Mutations in a nanobody designed against a TfoX/Sxy family protein

The target was a TfoX/Sxy family protein from the Terrabacteria group, possibly a single domain of it: MAYDELLAKRVQKTLAACGLEFIERKMFGGIAFMLNGNMCCGIIQDELVLRVGRETAREMIQDDHIRTMDFTGRPMHGFVMVEAEALMNNNSLFEWLEPAISFASSLPPK

The starting nanobody, numbered sequentially along its chain rather than by an antibody scheme, was: DVQLQESGGGLVQAGGSLRLSCAASGSDINIALWGWWRQAPGKEREFVARISKRGTILLADSVKGRFTISIDSAENTLALQMNRLKPEDTAVYYCFAIAEGDYWGQGTQVTVSS

Folding the sequences together gives this model.
Amino acid sequence: MAYDELLAKRVQKTLAACGLEFIERKMFGGIAFMLNGNMCCGIIQDELVLRVGRETAREMIQDDHIRTMDFTGRPMHGFVMVEAEALMNNNSLFEWLEPAISFASSLPPK
Amino acid sequence: DVQLQESGGGLVQAGGSLRLSCAASGSDINIALWGWWRQAPGKEREFVARISKRGTILLADSVKGRFTISIDSAENTLALQMNRLKPEDTAVYYCFAIAEGDYWGQGTQVTVSS
């Protein structure tokens, strides 16, 4: 089990710069970032996990570098995985995280 | 690289208003998130407001209803309209931006006298 620690530091810095309070938890063989008890995003190996909700996920998987998250052979609806190659493009990390931040912020606290 | 320059700070009486501006300069500017943080003497820097390139806004609870944040993408400028200022708003206000990296301005002093 491993996750890219440099990517994790980038996510941490980005969430902090957004004025967000978050908790890190080990989940899915990687690390998850929780906003008010709801998973927002995470990292498995070198890929970024985003919880964006079903409608947004269906739109995002139109990109060849983004796929539906699958855990133990079952799809996790509303979650997407972003390949490391896409994270090296011109988009800032915030632009990748923004839909997940929005979705998590729309959920009741747990 | 991006360089941020704040302006508009100063001394104002309680109940007054100030408008802070932050201009971004540099090559290939592509700012995804703009924001303001402030630091009062002897305190940690605290979040004030942010606005994304897509227009999503968050304000700290302490300034909701009093402060308004906006961007002018054509001019690469960020603004903070501060109304009904209180002495506890006294701080150095820092512009920040997220682009290919994180960038901070040098800060501008806001002093609110009672």

All structures and binding effects described here were predicted by computation, and none was measured.

Step 1 applied R50->K + K53->R + F96->L to the starting design, the initial reference, and was predicted to be very harmful. In the reference, binder R50 (CDR2) hydrogen-bonded to the backbone of target C18, binder K53 (CDR2) formed a salt bridge with target E95, and binder F96 (CDR3) rested against target A17. The variant could not be placed reliably, so conserving charge and hydrophobicity was evidently not enough.

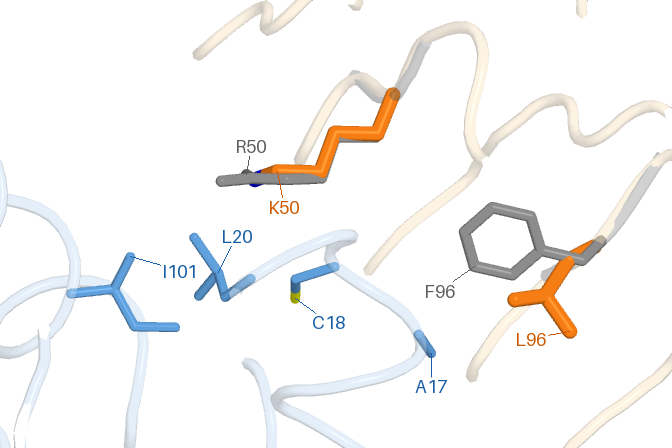
R50->K and F96->L overlaid on the reference pose near target A17, C18 and L20, with old side chains gray, new ones orange and target residues blue. Throughout, dashed lines are the polar contacts of just the one model drawn; the text follows the consensus of the predictions, so the two can differ.

In step 2, A32->W + R50->S + I98->F had a strongly negative predicted effect. Binder A32 (CDR1) had lain against target E95, and binder I98 (CDR3) against target F94. No dependable complex emerged. The aromatic rings may have crowded that helix, while serine would struggle to reach the target backbone as arginine had.

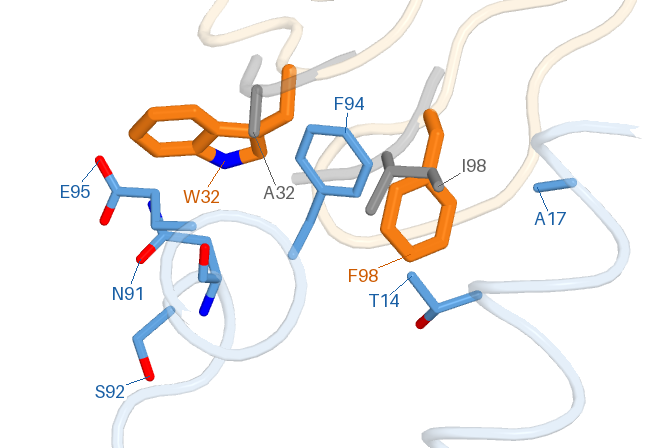
A32->W and I98->F with target A17, F94 and E95.

Step 3, N30->H + A32->F + S52->K, was predicted to be severely damaging. Binder N30 (CDR1) had no steady contact, but binder S52 (CDR2) both touched target F94 and hydrogen-bonded to target E98. Although lysine complements glutamate in charge, it may be too long for this close approach. The binding mode was unresolved, leaving that explanation tentative.

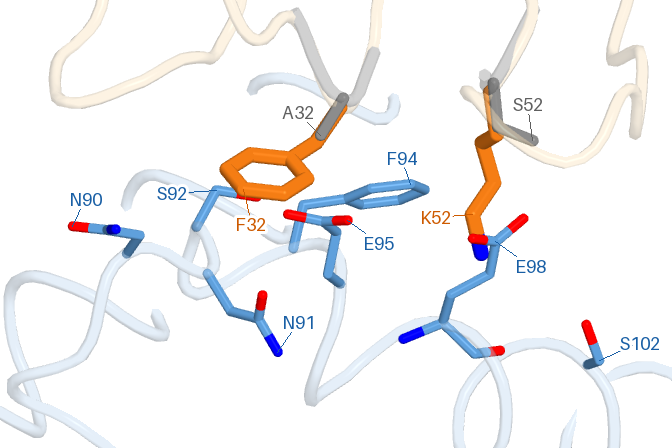
A32->F and S52->K overlaid on the reference pose near target F94, E95 and E98.

For A32->L + F96->M + I98->M in step 4, the predicted effect was strongly negative, and the variant found no convincing placement. The original side chains had met target E95, A17 and F94, respectively. All replacements were nonpolar, suggesting that shape matters here as well as hydrophobicity.

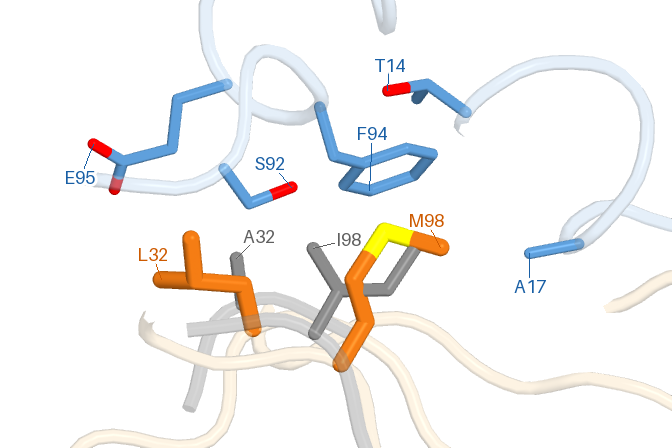
I98->M and A32->L with target A17, F94 and E95.

Step 5 combined L33->M + R50->K + L58->T and was predicted to be very harmful. Binder L33 (CDR1) had leaned on target F94, while binder L58 (CDR2) only grazed target C18. Lysine offers fewer hydrogen-bond donors than arginine, but without a trustworthy complex the loss could not be assigned to any one mutation.

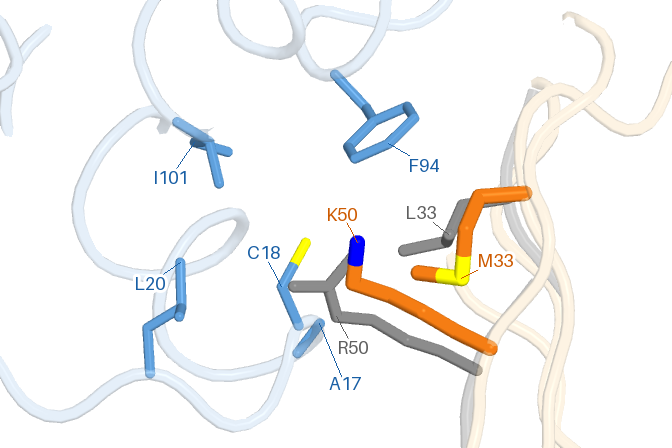
L33->M and R50->K with target C18, L20 and F94.

Step 6 altered CDR2 with R50->Y + S52->G + T56->M, a combination predicted to be highly damaging. It replaced the binder side chains that hydrogen-bonded to the target's C18 backbone (R50) and E98 (S52 and T56). Losing these polar anchors together may explain why the nanobody no longer docked in a credible way.

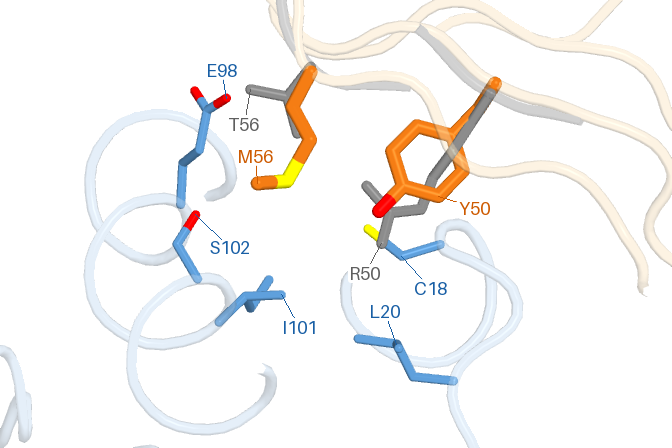
R50->Y and T56->M overlaid on the reference pose near target C18 and E98.

In step 7, L33->T + R54->K + I98->D was predicted to be very harmful and gave no reliable complex. Binder L33 and I98 had both contacted target F94, whereas binder R54 (CDR2) only brushed target E98. A hydroxyl and especially a carboxylate would be costly to bury against a phenyl ring.

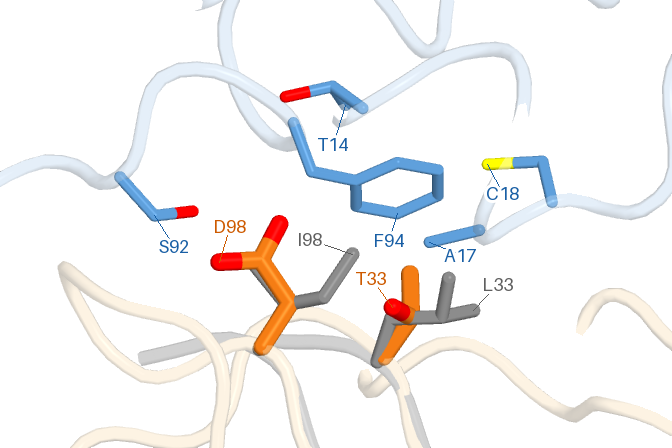
I98->D and L33->T overlaid on the reference pose near target A17 and F94.

Step 8, N30->A + L33->G + R50->H, was predicted to be harmless, though without benefit, and the reference was kept. Binder position 30 still had no steady contact, G33 nearly lost target F94, and H50 traded the hydrogen bond to target C18 for packing against F94. Binder A32 also reached target F94, and binder S52 and R54 settled against target E98. These gains may have offset the losses, and they showed that the bond from R50 was dispensable in at least one setting.

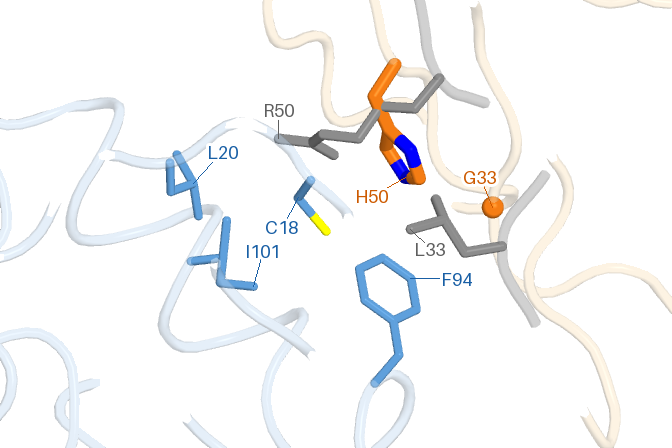
R50->H and L33->G with target C18, L20 and F94.

Step 9 introduced T56->I + L58->K + E100->D and was predicted to be helpful. Binder I56 lay against target E98 in place of the threonine hydrogen bond, presumably covering the nonpolar stem of the glutamate. Binder K58 gave up a faint contact with target C18, and position 100 (CDR3) had no steady partner before or after. These contacts did not clearly explain the gain. The variant became the reference.

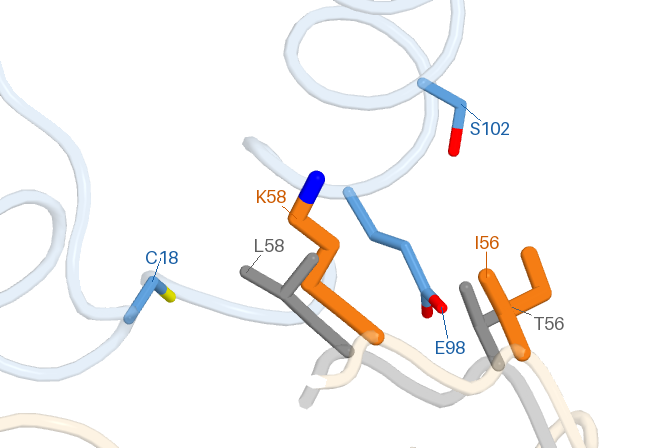
T56->I and L58->K with target C18, E98 and S102.

The predicted effect of step 10, L33->A + R54->K + K58->L, was negative. In the new reference, binder R54 lay along target E98 and formed a salt bridge with it, but K54 hardly reached it. Binder A33 still touched target F94, and the restored L58 met target L20. Further packing, from binder A32 and R50 to target F94 and from binder I98 to target A17, did not compensate, suggesting that arginine's paired charge was valuable.

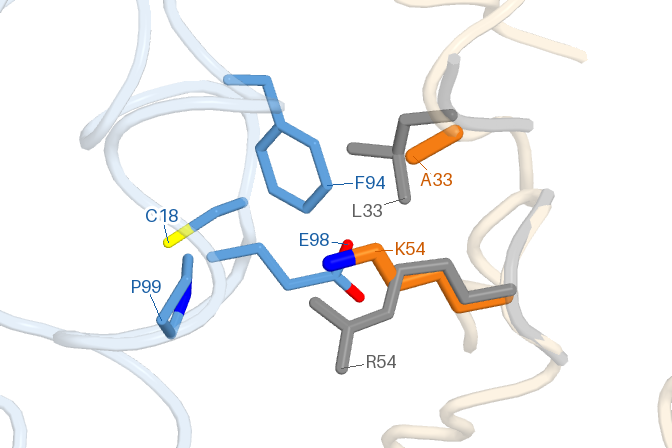
L33->A and R54->K with target F94 and E98.

Step 11, A32->M + I98->W + A99->S, was predicted to be severely damaging, with the docking left uncertain. Binder A99 (CDR3) had only skimmed target S92. As in steps 2 and 4, binder positions 32 and 98 received bulkier or longer side chains together, possibly overfilling the space beside target E95 and F94.

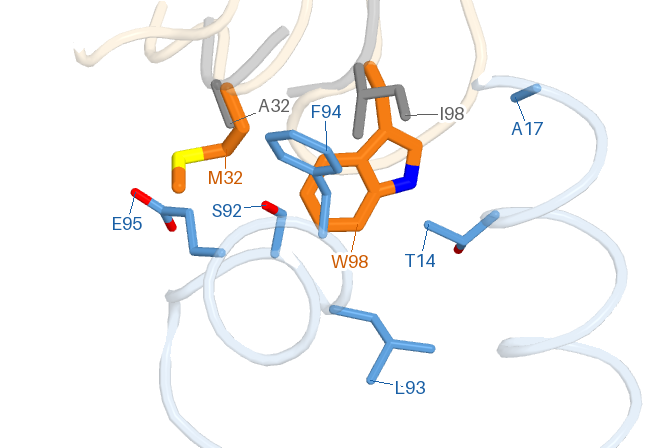
I98->W and A32->M overlaid on the reference pose near target S92, F94 and E95.

In step 12, L33->A + D100->S + D102->N was predicted to be harmful. Binder D102 (CDR3) had formed a salt bridge with target K13, whereas neutral N102 only brushed K13 and A17. Binder A33 retained target F94, and S100 remained unengaged. Binder A32 gained target F94, and framework W37 bonded to the backbone of target A17. The lost charge pair or the smaller side chain at binder position 33 may have outweighed these additions.

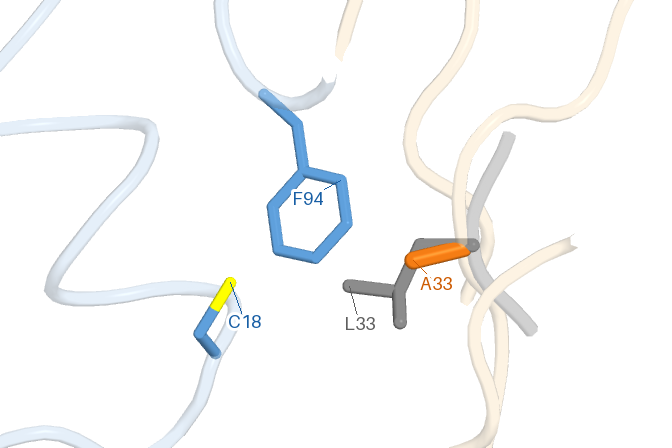
L33->A with target C18 and F94.

Step 13 made L33->I + S52->N + D102->N, and the predicted effect was strongly negative. The original residues had engaged target F94 (L33 and S52), E98 (S52) and K13 (D102), and the variant had no well-defined placement. Asparagine can donate a hydrogen bond as serine does, but its larger amide may not fit between target F94 and E98.

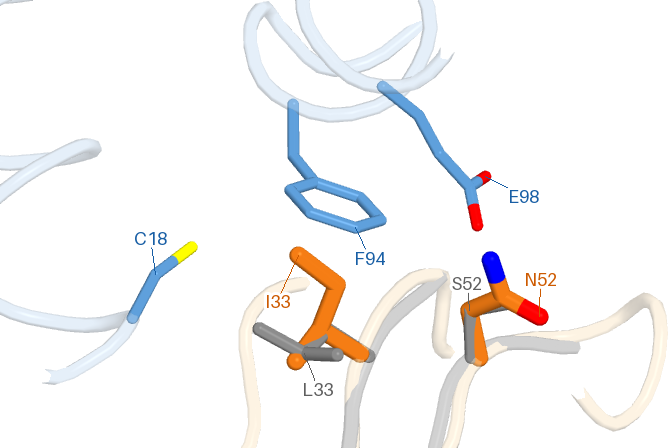
L33->I and S52->N overlaid on the reference pose near target F94 and E98.

With L33->R + R54->Y + I98->T, step 14 was predicted to be very harmful. It put charged and polar groups where hydrophobic side chains had met target F94, and removed the positive partner of target E98. Either could be costly, but the modelled complex was too uncertain to distinguish them.

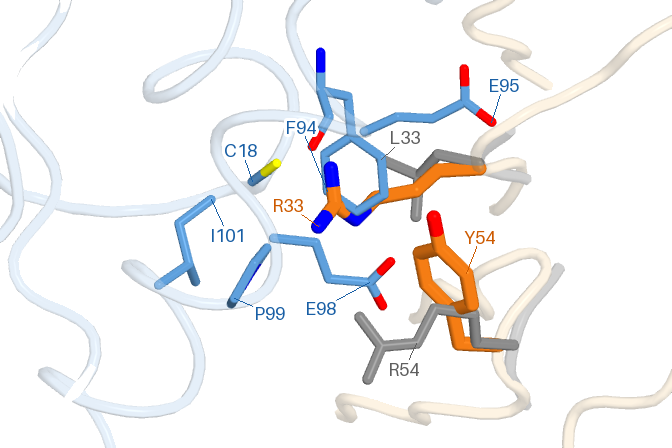
R54->Y and L33->R overlaid on the reference pose near target F94 and E98.

Step 15, A32->N + R50->I + K53->E, was predicted to be damaging. Binder N32 kept target E95, reached F94 and hydrogen-bonded to S92. Binder I50 still touched target C18 but could not bond to its backbone, and E53 lost the salt bridge to target E95, which it would tend to repel. Binder K58 picked up target L20, while framework W37 lost target G19. The charge reversal was a plausible contributor, though it was not tested alone.

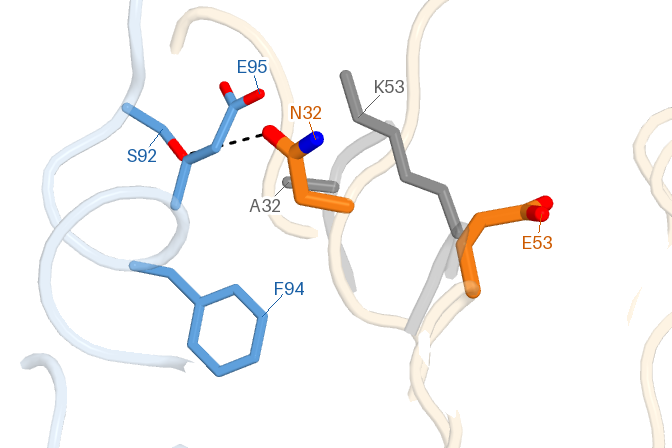
A32->N and K53->E with target S92, F94 and E95.

In step 16, L33->V + G101->E + D102->N was predicted to be highly advantageous. Binder V33 preserved the contact with target F94, and E101 (CDR3), where glycine had made no steady contact, lightly touched target N90. Binder N102 exchanged the salt bridge to target K13 for a hydrogen bond to target N90. Elsewhere, binder N30 formed a backbone hydrogen bond with target N91, and binder A32 nestled against target N91 and F94. Because D102->N had also appeared in the unfavorable steps 12 and 13, the gain probably depended on the combination, perhaps through closer seating of CDR1 and CDR3. This variant became the reference.

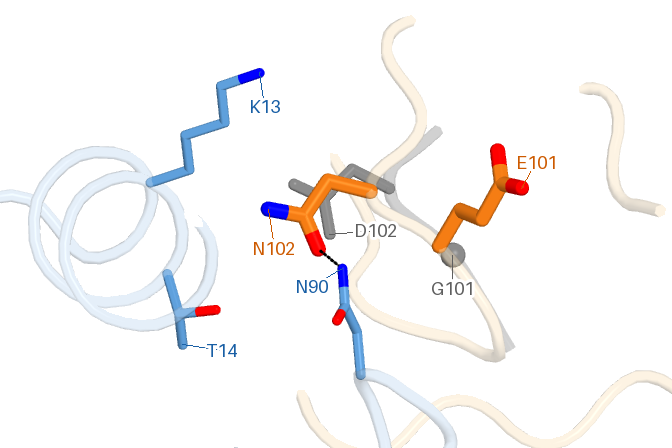
D102->N and G101->E with target K13, T14 and N90.

Step 17, N30->G + R54->L + D100->N, had a strongly negative predicted effect. Binder G30 lost the bond to target N91, and uncharged L54 could not keep the salt bridge to target E98. The backbone hydrogen bond of binder position 100 moved from target N90 to N91, and binder A99 lost its own backbone bond to N91. Binder A32 and I98 also withdrew from target N91 and N90, respectively. Despite a new bond from binder N102 to the backbone of target K13, the loops appeared to have slipped out of register.

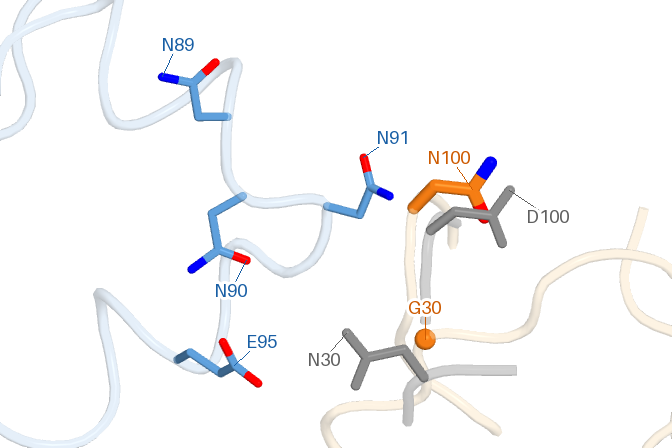
D100->N and N30->G with target N89, N90 and N91.

In step 18, V33->F + I98->Y + D100->S was predicted to be very harmful. Binder F33 spread from target F94 to A17 and C18, while Y98 kept target T14 and F94, hydrogen-bonded to T14 and exchanged N90 for A17. However, binder positions 99 and 100 lost their backbone bonds to target N91 and N90, binder W37 lost its bond to target A17, and binder A32 left target E95. The rings may have gained local contact by propping the surrounding interface apart.

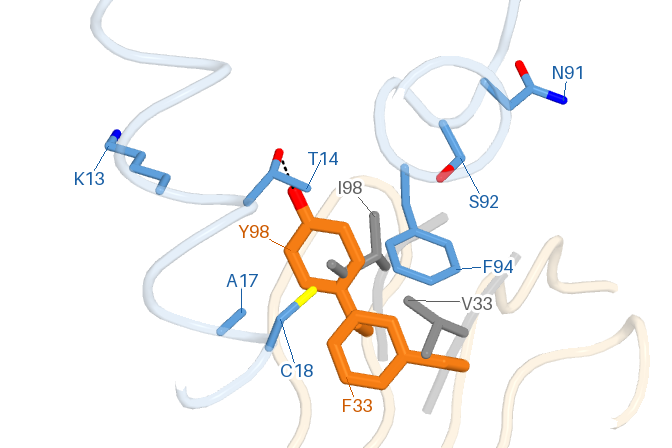
I98->Y and V33->F with target T14, A17, C18 and F94.

The best design overall came from step 16 and carried L33->V + T56->I + L58->K + E100->D + G101->E + D102->N. It had a confidently modelled interface and was predicted to bind far better than the starting nanobody. Its sequence was: DVQLQESGGGLVQAGGSLRLSCAASGSDINIAVWGWWRQAPGKEREFVARISKRGIIKLADSVKGRFTISIDSAENTLALQMNRLKPEDTAVYYCFAIADENYWGQGTQVTVSS

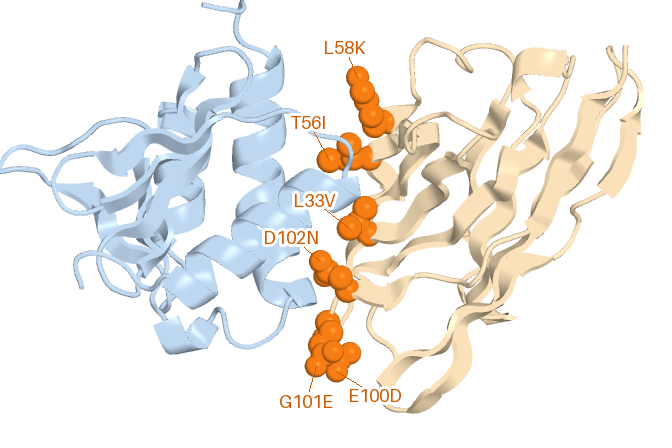
The final complex, with the target pale blue, the binder pale orange and side chains that differ from the start as orange spheres.

Taken together, the predictions favor compact side chains around target F94: alanine at binder position 32, valine at 33, serine at 52 and isoleucine at 98. The acidic residues on the same target helix are matched by binder K53 for E95, and by the S52 hydroxyl, R54 charge and I56 packing for E98. The target's helix end and loop at A17, C18 and G19 are covered by binder W37, F47, F96 and W104, with W37 and R50 bonding to its backbone, although histidine at 50 was tolerated in one combination. Target N90 and N91 are best met by backbone hydrogen bonds from binder N30, A99 and D100, together with a bond from N102.

The predictions disfavor bulky residues at binder positions 32 and 33, replacement of S52 or I98, charged groups beside target F94, and loss of the positive partners of target E95 and E98. Added packing was a poor trade when the backbone bonds to target N90 and N91 were lost. Since every step changed several residues, these preferences remain inferences from combinations.